Scientist: The target is a Campylobacter beta-lactamase: MRKFIFFALIATSLLGFDIDDFDKGINELNNGNLQKAYDIFSAGCEAKDELSCEELGLMYINGEVSEQMDTSLQKRSNIDIGVEFVMKSCDLGYLNACSDIVDLKKDIGDKLAPGVYENALTRYDELAAEYKDSGDQNATQAPAKNE

The starting minibinder is: QEEKYSFEALLALGKVKKARRNKKGGDEELEDILVEAKKVVAKSIEDEELKQKMINLLYSVAQR

In silico complex, binder last:
Amino acid sequence: MRKFIFFALIATSLLGFDIDDFDKGINELNNGNLQKAYDIFSAGCEAKDELSCEELGLMYINGEVSEQMDTSLQKRSNIDIGVEFVMKSCDLGYLNACSDIVDLKKDIGDKLAPGVYENALTRYDELAAEYKDSGDQNATQAPAKNE
Amino acid sequence: QEEKYSFEALLALGKVKKARRNKKGGDEELEDILVEAKKVVAKSIEDEELKQKMINLLYSVAQR
């Protein structure tokens, strides 16, 4: 069967993005290789790696993404784009990313889009509650005996 | 084998990242937080290869 029916089936599996890939992104960032770090964190966030989504968002917020790296910055705020990615990380379950939004509210106030702070705080509380339940089962921390 | 990121290890990573941001230029408290984060990772991850990868990541993040 030599007929080439091109189904443009893009393999949507981004499997294989792991902690080594993320660590490489951090090392590229530490070495000042912003384009390489951006490419790695973009790939990771596309693969739903919450750590990568956070770092990608922080690169935007910190001014580490140029218009050459992302041409949408010609029309969109780096803060707005960065917040979208940090909130994606928060939504994916990374407590630290939710905390980043809470901290950012202190710095930029009403420049943070409506509802974002409240959503981040709600998600933060959900994740913190999950951690407490897990930790309490592994270690008794109450001063008095628990049942 | 399996990926065994614990919530505790991710929290420890977050603490290192926040300590780095809060202690620009001053590093002794960051070192203490990093030492504590390594203990949490070592306790919460059983797979030695994954444990070492996470510990390496803690150092990479702390350099920023």

All structures and outcomes here are computed predictions, and none comes from an experiment.

The first design is L57K. Binder L57, in helix 3, rests against target I19, F22 and D23. What does lysine do there?

Colleague: It ranks far worse, with no reliable placement on the target. Probably a charge is poorly tolerated against hydrophobic I19 and F22, despite the acid beside them. The starting design remains our template, the best so far.

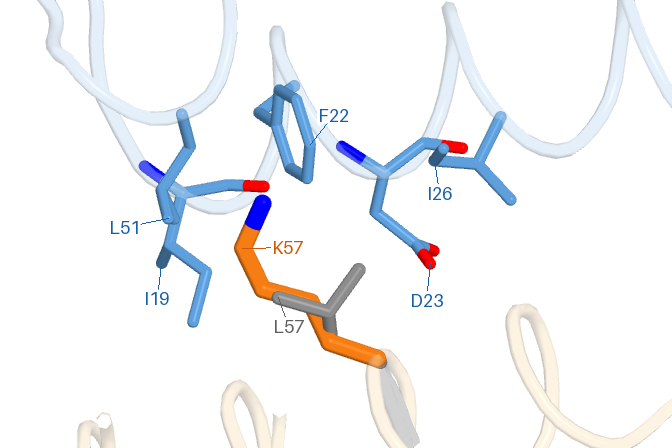
L57K overlaid on the earlier pose, with the old side chain gray, the new one orange, and target residues, including I19, F22 and D23, blue. Each close-up shows one of several predicted models, with close polar atoms joined by dashes; the text counts only contacts that most of the models share.

Scientist: And Q63Y? This loop glutamine only grazes target N30.

Colleague: That ranks worse. The tyrosine finds no lasting contact, though losing so light a touch hardly explains the drop.

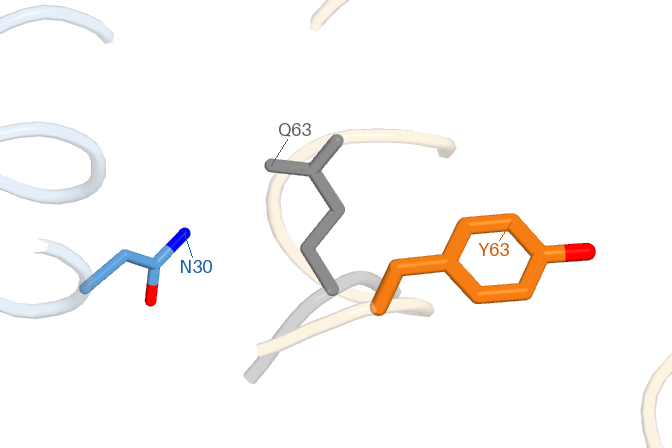
Q63Y beside target N30.

Scientist: Next is F7M+E8P+L11V+L50Q. In helix 1, F7 meets target L95, L127 and Y131, E8 meets Y131, and L11 meets L95. In helix 3, L50 brushes target I19.

Colleague: This ranks better and becomes the template. M7 and P8 lie against target Y131, V11 skims L95 and Y131, and Q50 still brushes I19. Binder K53 gains a salt bridge to target D18, which may offset the lighter packing, but no single substitution can be credited.

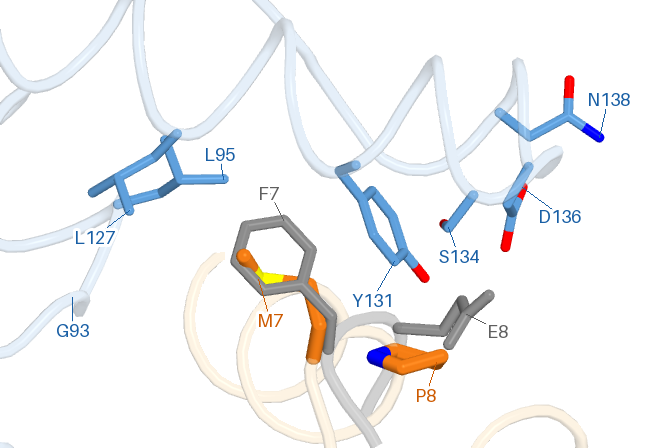
F7M+E8P near target L95, L127 and Y131.

Scientist: What about L10K+L57E+V61L+R64T? Helix 1's L10 touches target L51 and Y94. L57 covers target I19, F22 and D23, and nearby V61 meets I26. Terminal R64 touches target L29 and pairs with target E64.

Colleague: It ranks far worse, and no convincing complex emerges. Charging two leucine sites that face hydrophobic surface is a likely cause, though the four effects cannot be separated.

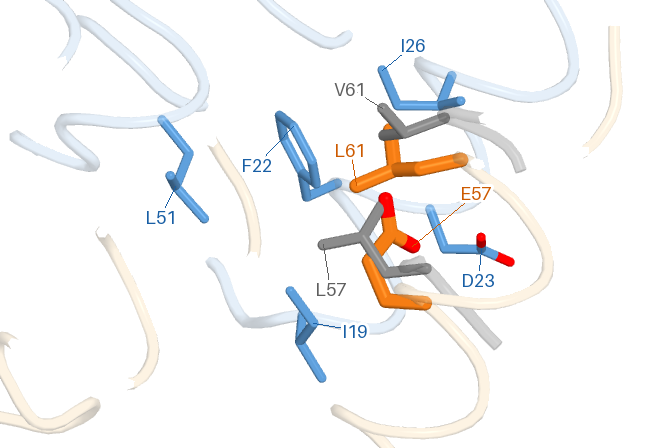
L57E+V61L with target I19, F22, D23 and I26.

Scientist: How does M7F+V11L+L30V+S60T fare? M7 and V11 sit by target Y131, V11 also by L95, and helix 2's L30 has no stable contact. Helix 3's S60 touches target I26 and hydrogen-bonds to D23 and N27, with a backbone bond to N30.

Colleague: Worse than the template. F7 meets target Y131, and L11 meets L95 and Y131. T60 still touches target N27 but loses that hydrogen bond, and binder K18 loses its bond to target S99. Those losses may outweigh the added packing.

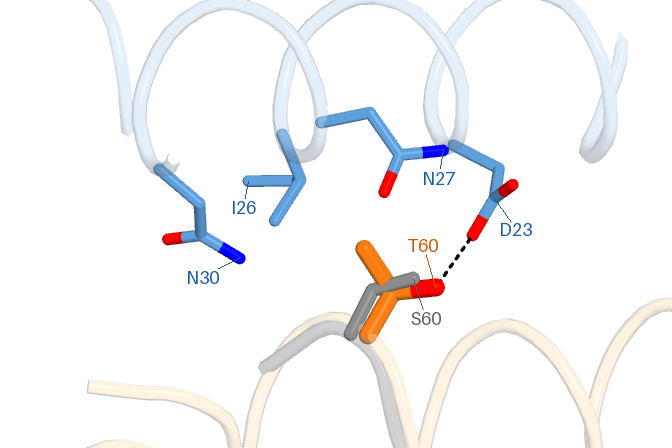
S60T among target D23, I26, N27 and N30.

Scientist: L57F puts an aromatic ring where leucine meets target I19, F22 and D23. What happens?

Colleague: The design ranks far worse and has no dependable binding position. Since lysine also fares badly, the site seems to need leucine's size and shape as well as its hydrophobicity.

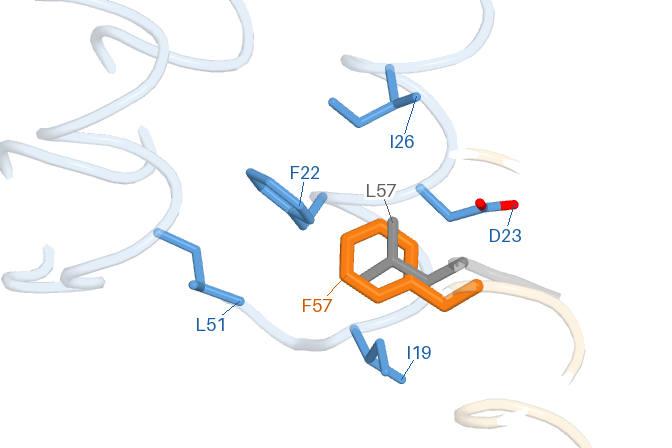
L57F with target I19, F22 and D23.

Scientist: Take P8L+K17Y+V61I+R64N. P8 touches target Y131, and helix 1's K17 forms salt bridges with target E54 and E55. V61 meets target I26, and R64 meets target L29 and E64.

Colleague: That ranks far worse. Y17 touches and hydrogen-bonds to target E55, but both salt bridges go. L8 loses contact, I61 keeps target I26, and N64 moves to target N30. Binder M7 gains target E130, while L10 loses target L51. Lost charge pairing plausibly contributes.

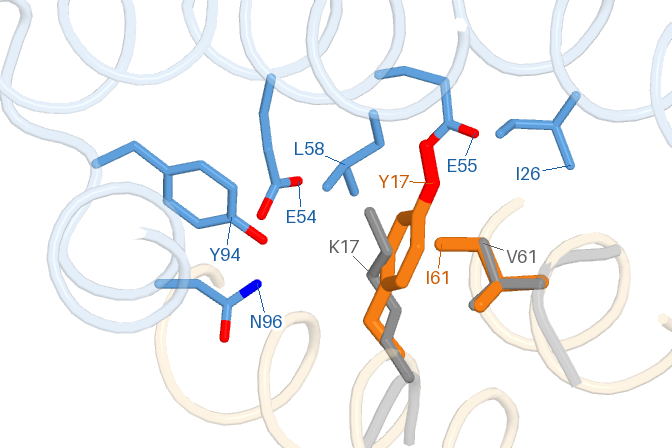
K17Y+V61I with target I26, E54 and E55.

Scientist: And P8F+L13F+K53V+S60W? In helix 1, P8 meets target Y131 and L13 meets target L51. Helix 3's K53 pairs with target D18 and D20 and touches I19, while S60 bonds to target D23, N27 and N30.

Colleague: The ranking is far worse. F8 reaches target Y131, S134 and G135, and F13 keeps L51. V53 retains only target I19, and W60 merely skims serine's former partners. Binder M7, L10 and L57 gain contacts, while V61 loses target I26. Extra packing apparently cannot replace the lost polar bonds.

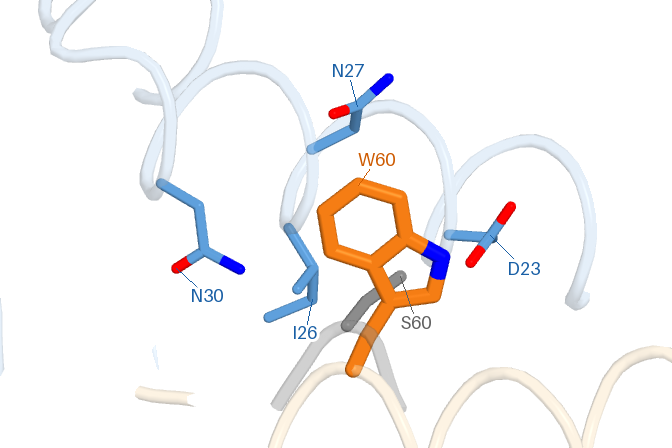
S60W beside target D23, I26, N27 and N30.

Scientist: Now Q1T+K53H+S60I+Q63H. Q1 has no regular partner, K53 pairs with target D18 and D20, S60 bonds to target D23, N27 and N30, and Q63 grazes N30.

Colleague: It ranks far worse, without a trustworthy pose. Histidine is mostly uncharged and isoleucine lacks a hydroxyl, so the substitutions at 53 and 60 are reasonable suspects.

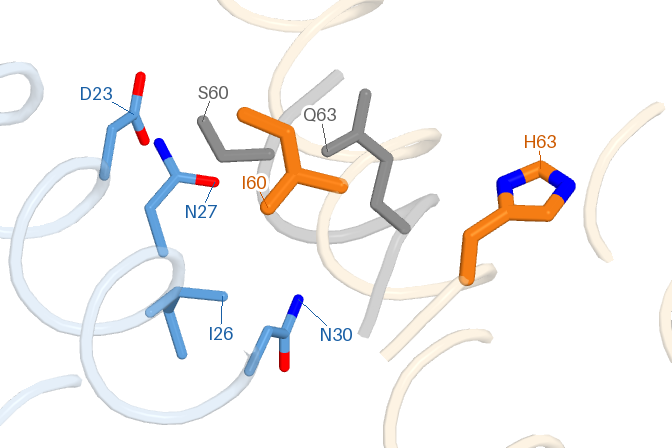
S60I+Q63H near target D23, N27 and N30.

Scientist: What of E2K, at a loop position with no persistent target contact?

Colleague: The ranking is essentially unchanged, so the template stays. Lysine finds no partner either, which probably explains the tolerance.

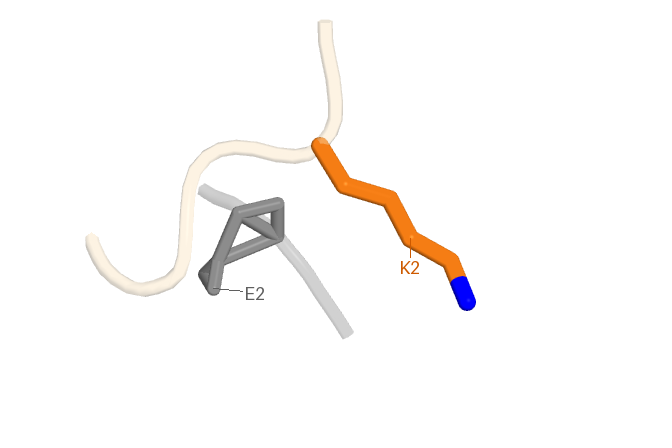
E2K, with no target residue close enough to draw.

Scientist: Consider M7F+L10M+K17R+L57F. On the target, M7 meets Y131, L10 meets L51 and Y94, K17 pairs with E54 and E55, and L57 covers I19, F22 and D23.

Colleague: This ranks far worse and cannot be placed with confidence. L57F does that alone, so it may suffice here, and we learn little about the others.

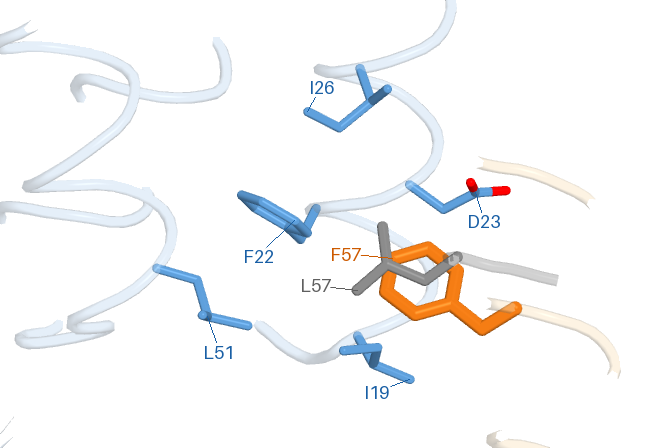
L57F near target I19, F22, D23 and I26.

Scientist: How about K4V+K17A+V35E+S60T? Loop residue K4 bonds to target F17's backbone and pairs with target D49. K17 pairs with target E54 and E55, helix 2's V35 has no stable contact, and S60 bonds to target D23, N27 and N30.

Colleague: It ranks worse. V4 leans on target I19, A17 grazes target N96, which binder K18 now also touches, and E35 stays free. T60 again lacks the bond to target N27. That and the missing salt bridges probably share the blame.

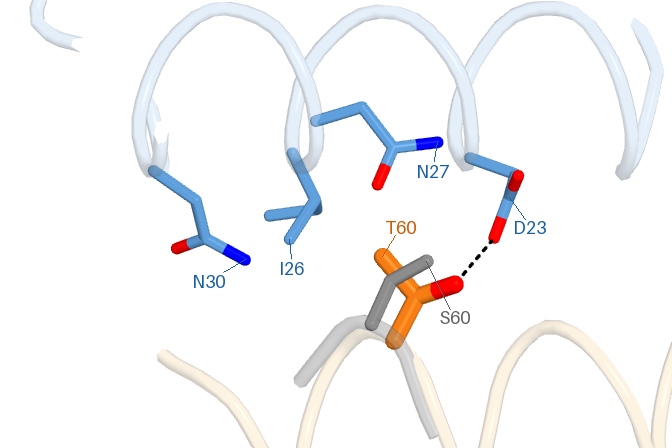
S60T with target D23, I26, N27 and N30.

Scientist: Then Y5Q+K15R+K53E+L57F. Loop residue Y5 nestles among target I19, D49, E50 and L51, hydrogen-bonding to D49. K15 has no lasting contact, K53 pairs with target D18 and D20, and L57 covers target I19, F22 and D23.

Colleague: The design ranks far worse, and its placement is uncertain. L57F could account for that, though removing the tyrosine ring and facing aspartates with glutamate may add harm.

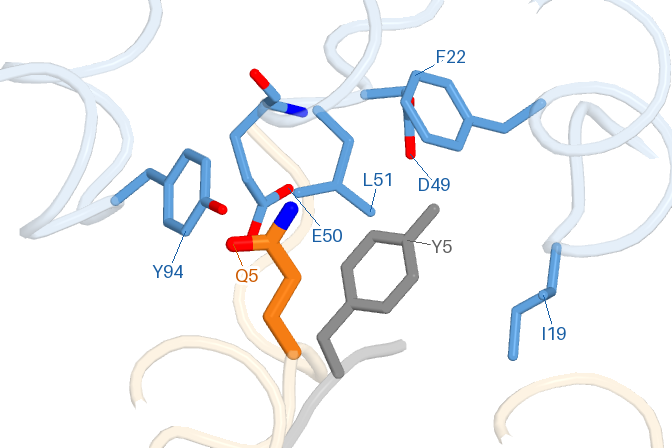
Y5Q overlaid on the earlier pose, near target I19, D49, E50 and L51.

Scientist: E46D shortens a loop side chain that has no steady partner on the target. Any effect?

Colleague: It ranks about level and is not kept. Aspartate preserves the charge and likewise makes no stable contact.

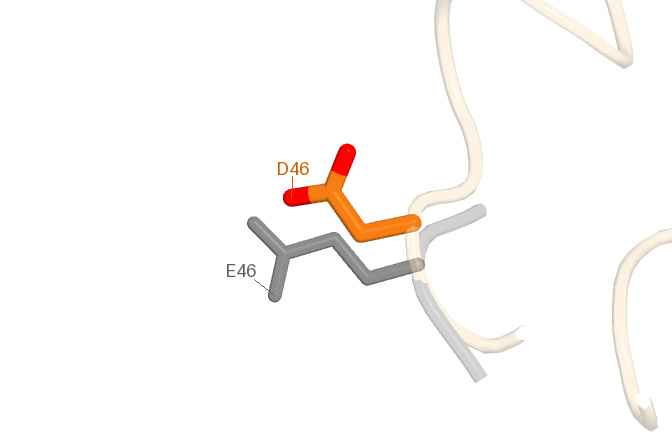
E46D, with no target residue within drawing range.

Scientist: And G25V, at a loop glycine without lasting target contact?

Colleague: That ranks better and becomes the template. Valine does not engage the target either, and binder R64 loses target L29, so the contacts do not explain the gain.

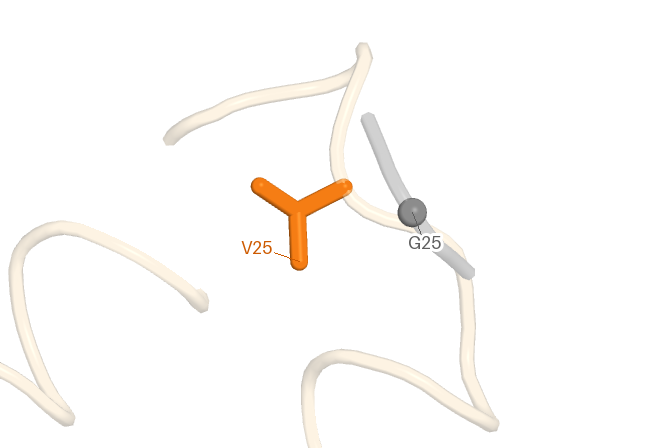
G25V, with no target residue near enough to show.

Scientist: What does K15E do? This helix 1 lysine has no regular target partner.

Colleague: It ranks much the same, and the template holds. E15 brushes target T140 and Q141, while binder K18 loses its salt bridge to target D103, apparently at little net cost.

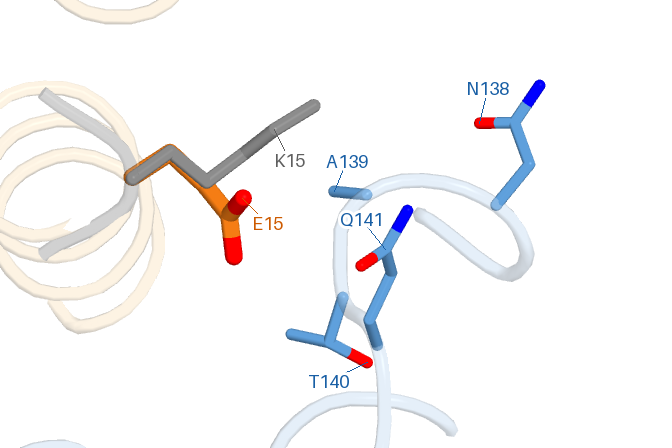
K15E near target T140 and Q141.

Scientist: Which design is best overall?

Colleague: The one carrying F7M+E8P+L11V+G25V+L50Q, which ranks far better than the start and has a confidently predicted interface: QEEKYSMPALVALGKVKKARRNKKVGDEELEDILVEAKKVVAKSIEDEEQKQKMINLLYSVAQR

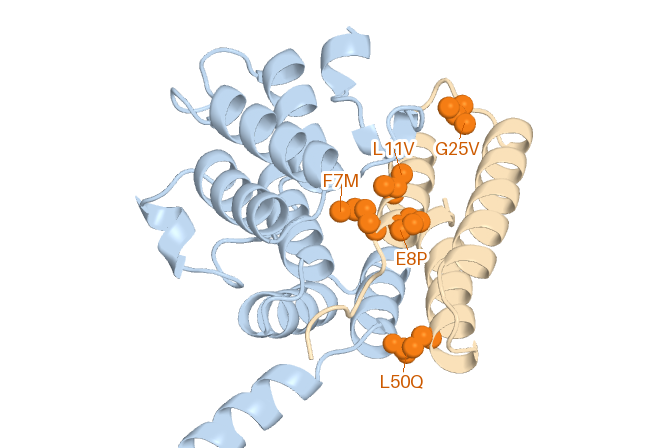
The final complex, with the target pale blue, the binder pale orange and side chains that differ from the start as orange spheres.

Scientist: So what does this target want from a binder?

Colleague: The predictions favor close-fitting hydrophobic contacts flanked by positive charges. In helix 3, they favor leucine at 57 against target I19 and F22, supported by M54 and V61, and a small hydroxyl, serine, at 60 for target D23 and N27. Binder Y5, L10 and L13 cover target L51, and M7 meets target Y131.

Around these, binder K4 pairs with target D49, K17 with E54 and E55, K18 with D103, R21 with D100, and K53 with D18 and D20. Valine at binder position 25 is also favored, for unclear reasons.

The clearest things to avoid are lysine or phenylalanine at 57 and, less severely, tyrosine at 63. Designs that enlarge S60 or remove the charge at 4, 17 or 53 also rank worse, though that evidence comes only from combined substitutions.